# An antibody Fv against the YcgL domain protein BOV88_04830

A helical proline, ringed by aromatic side chains from the starting antibody, was the landmark of this site. It belonged to the target, the YcgL domain-containing protein BOV88_04830 from Gammaproteobacteria. All structures and outcomes described here came from computation, and none was measured in an experiment.

Target sequence: MHCWIYKSSRKQEMYLYLADQDGYDDLPEPLRQGFGKPSLVMNLELGSDRKLARVDAGQVLEALRVQGYFLQMPPDLEPDMDYGDRP

Starting Fv: VH: QVQLVQSGAEVKKPGASVKVSCKASGYTSTKYFIHWVRQAPGQGLEWMGRIYPAEGVTKYAPRLQDRVTMTRDTSTSTVYMELSSLRSEDTAVYYCARAKPGLIDYWGQGTTVTVSS VL: DVVMTQSPLSLPVTLGQPASISCKSSQSVLAPNGFTQLNWFQQRPGQSPRRLIYWTSYRDSGVPDRFSGSGSGTDFTLKISRVEAEDVGVYYCMQDLLTPYTFGQGTRLEIK

Structure prediction before any mutation:
């Protein structure tokens, strides 16, 4: 499956995988407000056996097939972090 | 204006197949998932599966996966749901529904399928 | 499968009075991104379902502000602050985090 990976303007190390390159504006507004301006990092052909740095490729593939996106949260954040406000 | 227009009502015998169409207009139909949901008379809603028309990729509910097939024709902005080996419990109204990534937000008018001997 | 359990299944309400519908999921529907993927649909008599609330508490476009959603964990609530005649119908909660997507049994709201 081909996907596009964007970084967040609001939170360092937050990434968004999209199944459709033009699909950002179709995401729910609360998610877009928390993510901010998307900056394209890369695109790739994702298979279940691809090694990704901080996420399981099978998990990402399932999310892309079911809902069209996967949001990778920053590492080591507190569980109660307010989405979209804080690094 | 977003519209999902489904094909007309059908009456089928047990063991037959039915193919319901859902024609999309008023938006870029290849960029939105189409889900199929059915409702038996006097009962609740059951998700059957979905298709991503841009790639033809599907996911089916496990209870139906051996009998349901979803396809698309991008040139006519139409998706199809085919259910085979029909049984009386398949009598229902069948809905197609558009989803923006992650969210069902608009439903077709429904197609009544009656399975009777 | 995630089981969605609604209560009550029948809800007679006097015009102008509040209404409250409970939905419980058999497991968490919290996505890794922090959004809880619990939705509410309204089905008026003879019509297709219409989305009211998504992700627990966000009203869909054109939904009156007398509708509100809330919840945490596995317990969710749809509230109507002042029931109007047009609110008659069946209300479904639905989770769309885990396939198969699943609906509650429905709550029939009627004016008494």
């Amino acid at each position: 499956m081909h996907c596009w990976i964007y970084k967040s303007s609001r939170k360092q190390e937050m990434y968004l995988y999209l199944a459709d390159q033009d699909g950002y504006d179709d995401l729910p507004e609360p998610l877009r407000q928390g993510f901010g301006k998307p900056s394209l990092v890369m695109n790739l052909e994702l298979g279940s056996d691809r090694k990704l740095a901080r996420v399981d490729a099978g998990q990402v593939l399932e999310a892309l097939r079911v809902q069209g996106y996967f949001l990778q949260m920053p590492p080591d954040l507190e569980p109660d972090m307010d989405y979209g406000d804080r690094p | 204006q977003v519209q999902l227009v489904q094909s007309g009502a059908e009456v089928k015998k047990p063991g037959a197949s039915v193919k319901v169409s859902c024609k999309a207009s008023g938006y870029t139909s290849t960029k939105y998932f189409i889900h199929w949901v059915r409702q038996a008379p006097g009962q609740g809603l059951e998700w059957m599966g979905r298709i991503y028309p841009a790639e033809g990729v599907t996911k089916y509910a496990p209870r139906l996966q051996d009998r349901v097939t979803m396809t698309r024709d991008t040139s006519t902005s139409t998706v199809y749901m085919e259910l085979s080996s029909l049984r009386s419990e398949d009598t229902a109204v069948y809905y197609c529904a558009r989803a923006k990534p992650g969210l069902i937000d608009y439903w077709g008018q429904g197609t009544t399928v009656t399975v009777s001997s | 499968d995630v089981v969605m359990t609604q209560s009550p299944l029948s809800l007679p309400v006097t015009l102008g009075q509040p209404a409250s519908i409970s939905c419980k999921s058999s497991q968490s529907v919290l996505a890794p991104n922090g959004f809880t993927q619990l939705n509410w649909f309204q089905q008026r008599p003879g019509q297709s379902p219409r989305r009211l609330i998504y992700w627990t508490s966000y009203r869909d476009s054109g939904v009156p502000d007398r509708f509100s959603g809330s919840g945490s964990g596995t317990d969710f609530t749809l509230k109507i602050s002042r029931v109007e005649a047009e609110d008659v119908g069946v209300y479904y909660c639905m989770q769309d985090l885990l396939t198969p997507y699943t609906f509650g049994q429905g709550t029939r709201l009627e004016i008494k």

HC and LC mark the binder's heavy and light chains, each numbered sequentially rather than by an antibody scheme. Every design was made from the baseline, the best design up to that point, and compared with it.

## CDR-L2 and the target's prolines

The first design carried LC W55→F/T99→L. The tryptophan, in CDR-L2, had rested against target P28, P30 and L31, while the threonine, in CDR-L3, had no stable contact. The result was a predicted loss, and the Fv could no longer be placed reliably on the target. A smaller ring may have covered this hydrophobic patch less well, although the effects of the two mutations could not be separated.

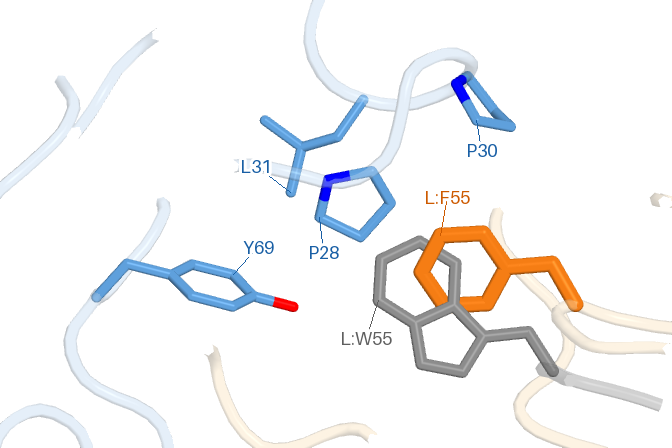
LC W55→F is shown with the old side chain in gray, the new one in orange, and target P28, P30, L31 and Y69 in blue. These views use one predicted model apiece and draw its polar contacts as dashes; the description keeps to bonds found in a majority of the models.

## CDR-H3 and CDR-H2 along target R65 to Q67

HC G102→V replaced a CDR-H3 glycine whose backbone had formed a hydrogen bond with the backbone of target Q67. It brought a predicted loss, with no dependable binding geometry. The branched valine might have crowded the target or distorted the loop.

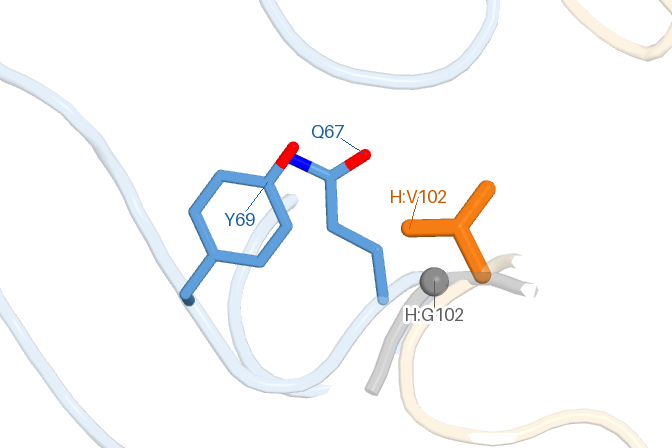
HC G102→V is drawn with target Q67 and Y69.

HC G102→S put a smaller, polar side chain at the same backbone contact with target Q67. This too was a predicted loss and left the pose uncertain. Taken together, valine and serine suggested that the loop needed either glycine's lack of bulk or its unusual backbone freedom.

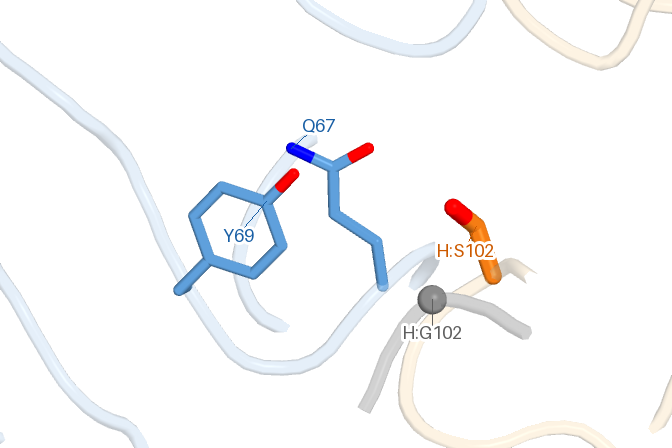
HC G102→S appears beside target Q67 and Y69.

In CDR-H2, HC R50→K changed an arginine that had only grazed target R65 and V66. A predicted loss followed, without a well-defined complex. Lysine kept the positive charge, so arginine's reach or hydrogen bonding may have mattered, but its faint contacts did not explain the result.

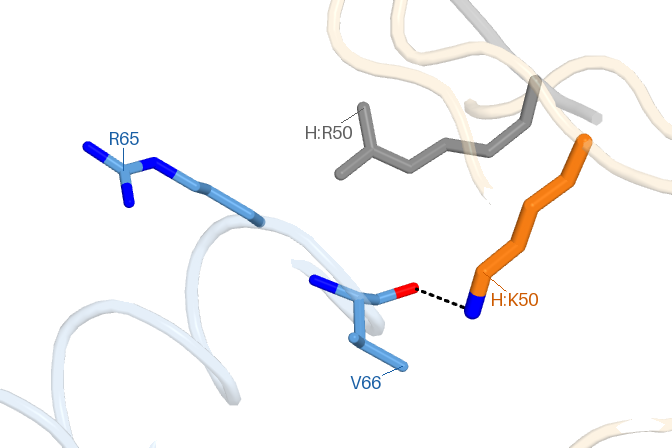
HC R50→K is shown with target R65 and V66.

## The light chain around target L31

LC N33→M/W55→M altered an asparagine that had brushed target L31, Y69, L71, M73 and Y83, along with the tryptophan over target P28, P30 and L31. The pair gave a predicted loss, and no trustworthy pose emerged. Flexible methionine was plausibly a poor substitute for a broad, rigid ring. Both designs lacking LC W55 had now fallen short, though each carried a second mutation.

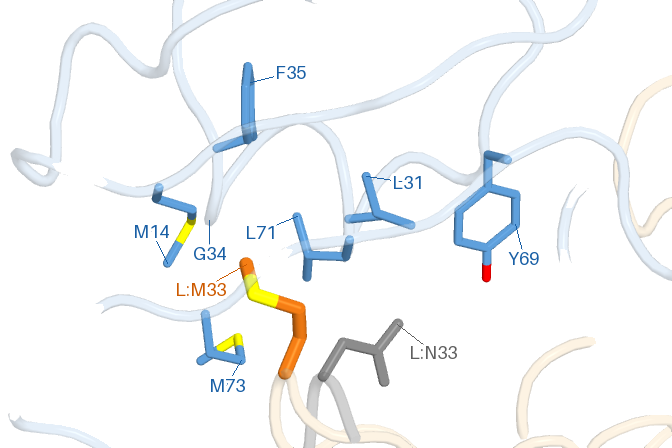
LC N33→M is drawn among target residues including L31, Y69, L71 and M73.

LC F35→L/T99→L exchanged the CDR-L1 ring lying on target P30 and L31, together with the threonine that had no stable contact. Here the predicted loss was large, and the binding mode was unresolved. Leucine may have lacked the flat face that suits a proline ring, but a cost from LC T99→L could not be excluded. The starting Fv remained the baseline.

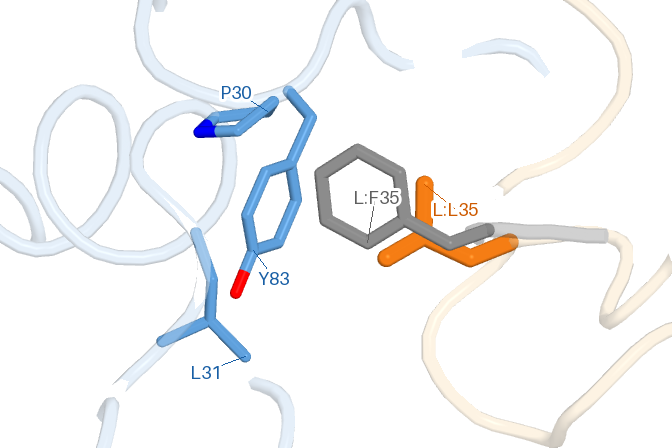
LC F35→L, with the variant laid onto the earlier design's pose, is shown with target P30, L31 and Y83.

## CDR-H3 between target L27 and Y69

HC P101→F replaced a proline that had sat against target D26, L27 and Y69. It produced a predicted gain and became the baseline. The phenylalanine kept those neighbors and also reached target P28. As the pose shifted, LC Y54 met target P28 as well, while HC L103 left it and HC Y32 lost its hydrogen bond to target D26. Fuller burial of the nonpolar surface probably outweighed what was given up.

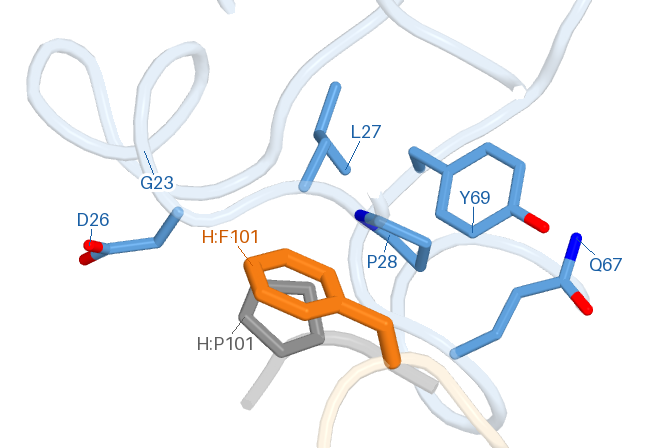
HC P101→F is pictured with target G23, D26, L27, P28, Q67 and Y69.

## The light chain from target P30 to M73

LC Y54→T/L98→Q combined a mutation of the framework tyrosine covering target P28 and P30 with one at a CDR-L3 leucine that had no lasting contact. The design showed a predicted loss. The pose moved, and neither new side chain engaged the target consistently. Removing the ring from the prolines was the likelier cause, though it was not tested alone.

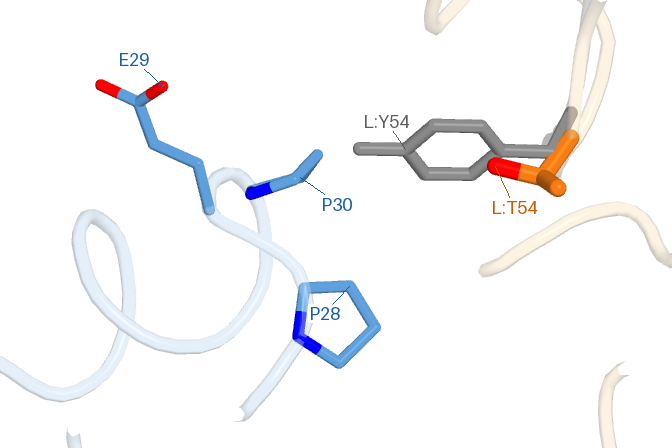
LC Y54→T is shown near target P28, E29 and P30.

LC G34→E added a side chain at a CDR-L1 position with no regular target partner. The prediction was essentially unchanged, so the mutation was not kept. The glutamate reached target M73 in a shifted pose, but this contact apparently offered little net benefit.

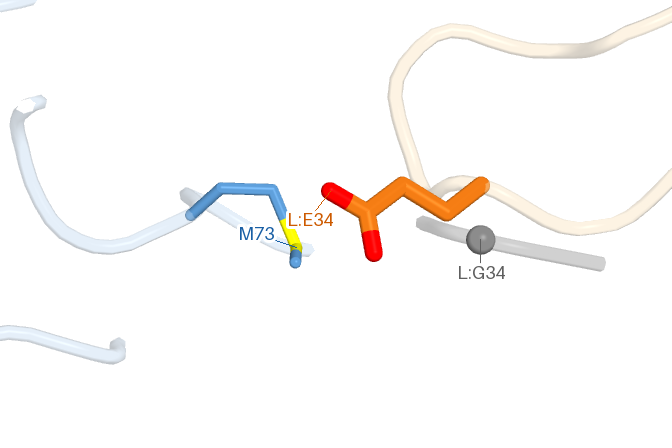
LC G34→E is drawn with target M73.

LC L97→N changed another CDR-L3 leucine without a persistent contact. There was neither a predicted gain nor a loss to speak of, and the baseline stood. The asparagine also found no steady partner, although the pose adjusted and LC N33 gained a hydrogen bond to target Y69. An added hydrogen bond was evidently no guarantee of improvement.

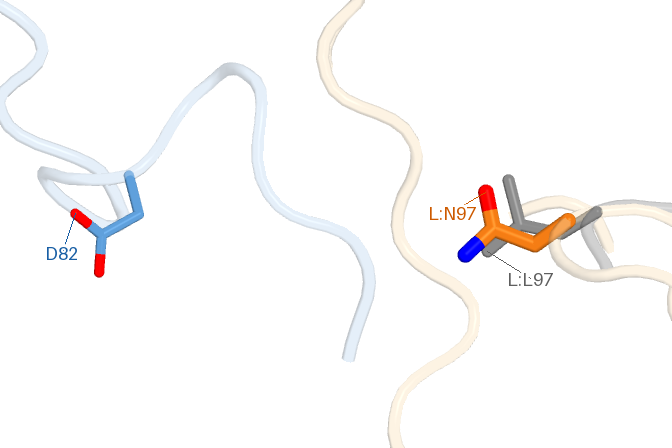
LC L97→N appears with target D82.

LC Y54→V/Y58→T replaced two tyrosines, the first touching target P28 and P30 and the second touching P30. A large predicted loss resulted, and the Fv had no convincing placement. Short, branched side chains probably could not enclose the prolines as the rings had, in keeping with the earlier threonine at LC 54.

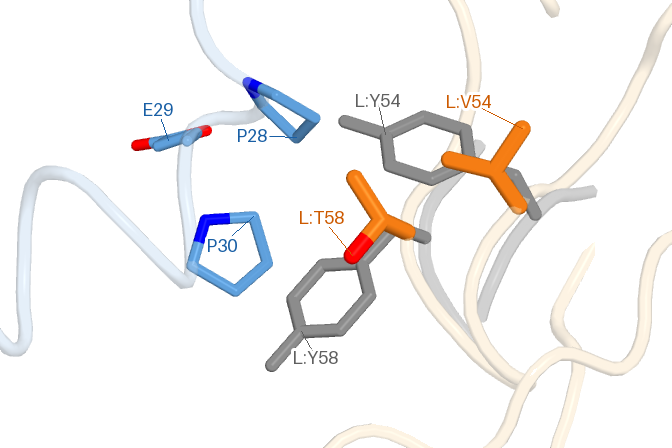
LC Y54→V/Y58→T is shown with target P28, E29 and P30.

LC N33→D/G34→E placed adjacent acids in CDR-L1, where the baseline asparagine had leaned on target L71 and the glycine had no regular partner. This was a predicted gain, and both mutations joined HC F101 in the baseline. In the shifted pose, the aspartate stayed on target L71 and the glutamate lay against M73. Since the glutamate alone had been neutral, the aspartate seemed to matter, either by itself or with its neighbor. The contacts did not reveal why.

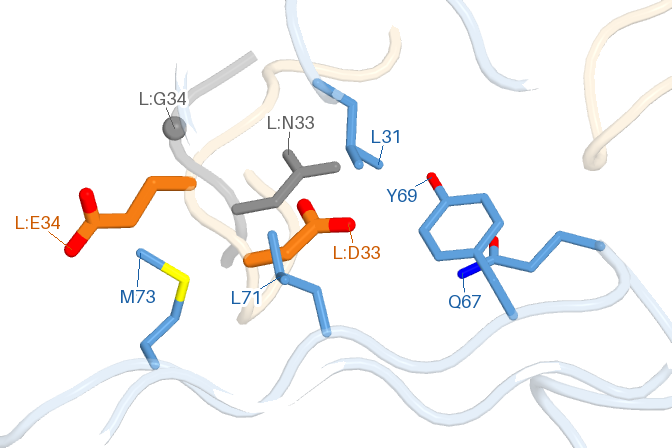
LC N33→D/G34→E is drawn with target L31, Q67, Y69, L71 and M73.

LC Y58→F removed the hydroxyl from a ring resting on target P30. The design was predicted to be about level with the baseline and was not carried forward. Phenylalanine preserved the contact, suggesting that the ring did the work at this position.

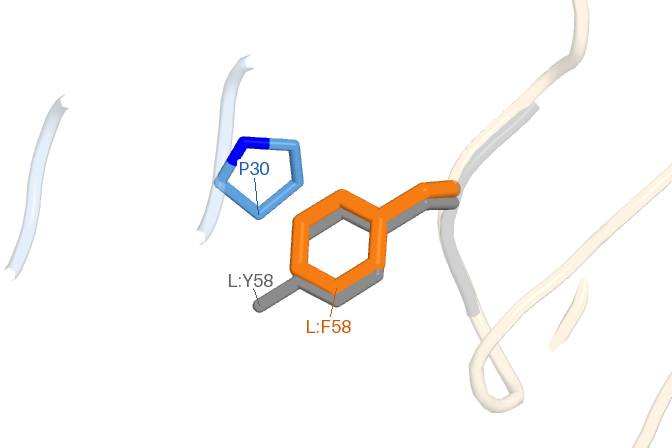
LC Y58→F is pictured beside target P30.

## Both chains around target R65 to L71

HC F101→P/LC D33→N restored two starting residues while retaining LC E34. The phenylalanine had covered target D26, L27, P28 and Y69, and the aspartate had touched target L71. The predicted loss was large, with no reliable complex. This agreed with the earlier gains at these positions, without showing how the cost was divided.

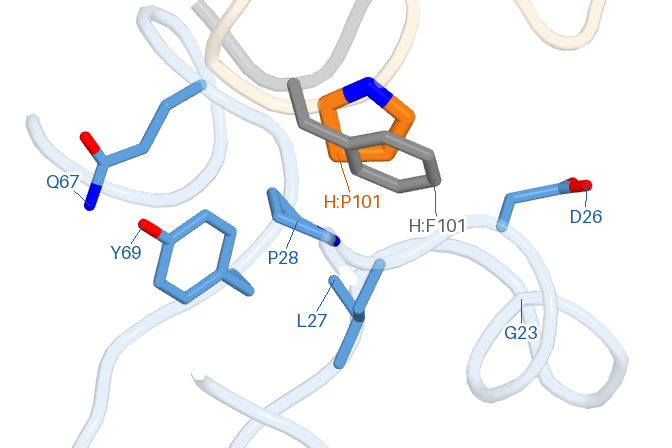
HC F101→P is shown with target G23, D26, L27, P28, Q67 and Y69.

HC F33→N/LC Q37→K changed a CDR-H1 phenylalanine that had lain against target R65 and V66, plus a CDR-L1 glutamine with no stable contact. The pair delivered a large predicted gain and was kept. HC N33 formed hydrogen bonds to the backbone of target R65 and V66, while LC K37 only skimmed target Y69. Elsewhere, HC Y52 settled against target M1, and LC D33 gained a hydrogen bond to target Y69. A small amide may have suited the available backbone groups better than a bulky ring, but neither mutation was tried alone.

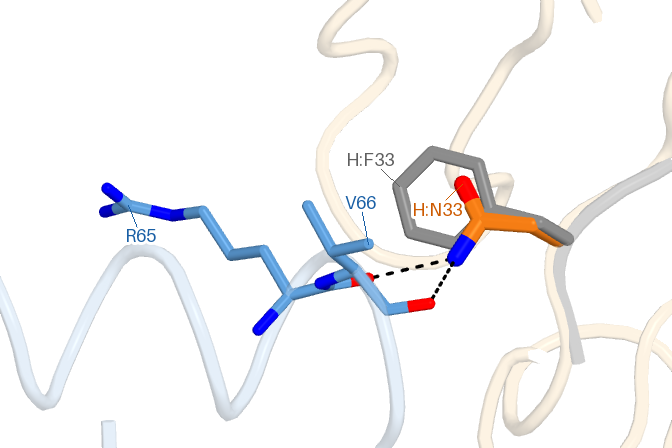
HC F33→N is drawn with target R65 and V66.

## The whole interface

That last design was the best overall, a large predicted gain over the start, and its interface was modelled with confidence. It carried HC F33→N/P101→F and LC N33→D/G34→E/Q37→K.

Final Fv: VH: QVQLVQSGAEVKKPGASVKVSCKASGYTSTKYNIHWVRQAPGQGLEWMGRIYPAEGVTKYAPRLQDRVTMTRDTSTSTVYMELSSLRSEDTAVYYCARAKFGLIDYWGQGTTVTVSS VL: DVVMTQSPLSLPVTLGQPASISCKSSQSVLAPDEFTKLNWFQQRPGQSPRRLIYWTSYRDSGVPDRFSGSGSGTDFTLKISRVEAEDVGVYYCMQDLLTPYTFGQGTRLEIK

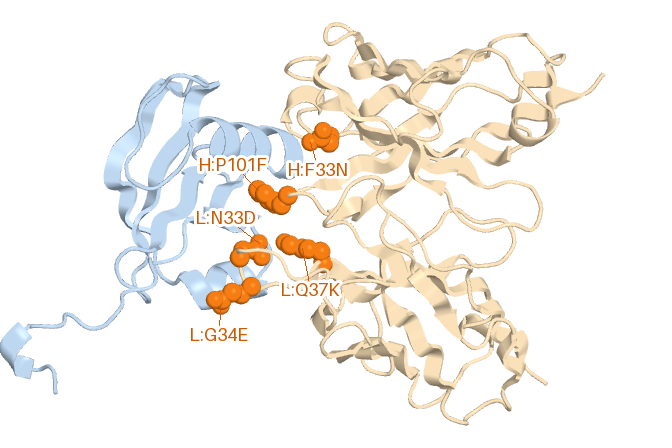
The final complex is shown with the target in pale blue, the binder in pale orange, and side chains that differ from the start as orange spheres.

The predictions favored aromatic cover for target P28, P30 and L31, supplied by LC F35, Y54, W55 and Y58, with phenylalanine serving about equally at LC 58. Beside that patch, they preferred phenylalanine to proline at HC 101, spanning target D26 to P28 and Y69.

Around this core, they favored polar side chains, introduced in pairs. Acidic LC D33 and E34 faced target Y69, L71 and M73, and HC N33, accompanied by LC K37, met the backbone of target R65 and V66. The final model also held salt bridges from HC K31, R50 and E55 to target D20, E62 and R65, respectively, although of those binder residues only R50 was ever varied.

The changes to avoid, on these predictions, were adding a side chain at HC G102 or substituting lysine at HC R50, both tried only in the starting Fv, and shrinking the light-chain rings to smaller or nonaromatic groups. Every design that cut back that aromatic surface, always as part of a double mutation, ended in a predicted loss.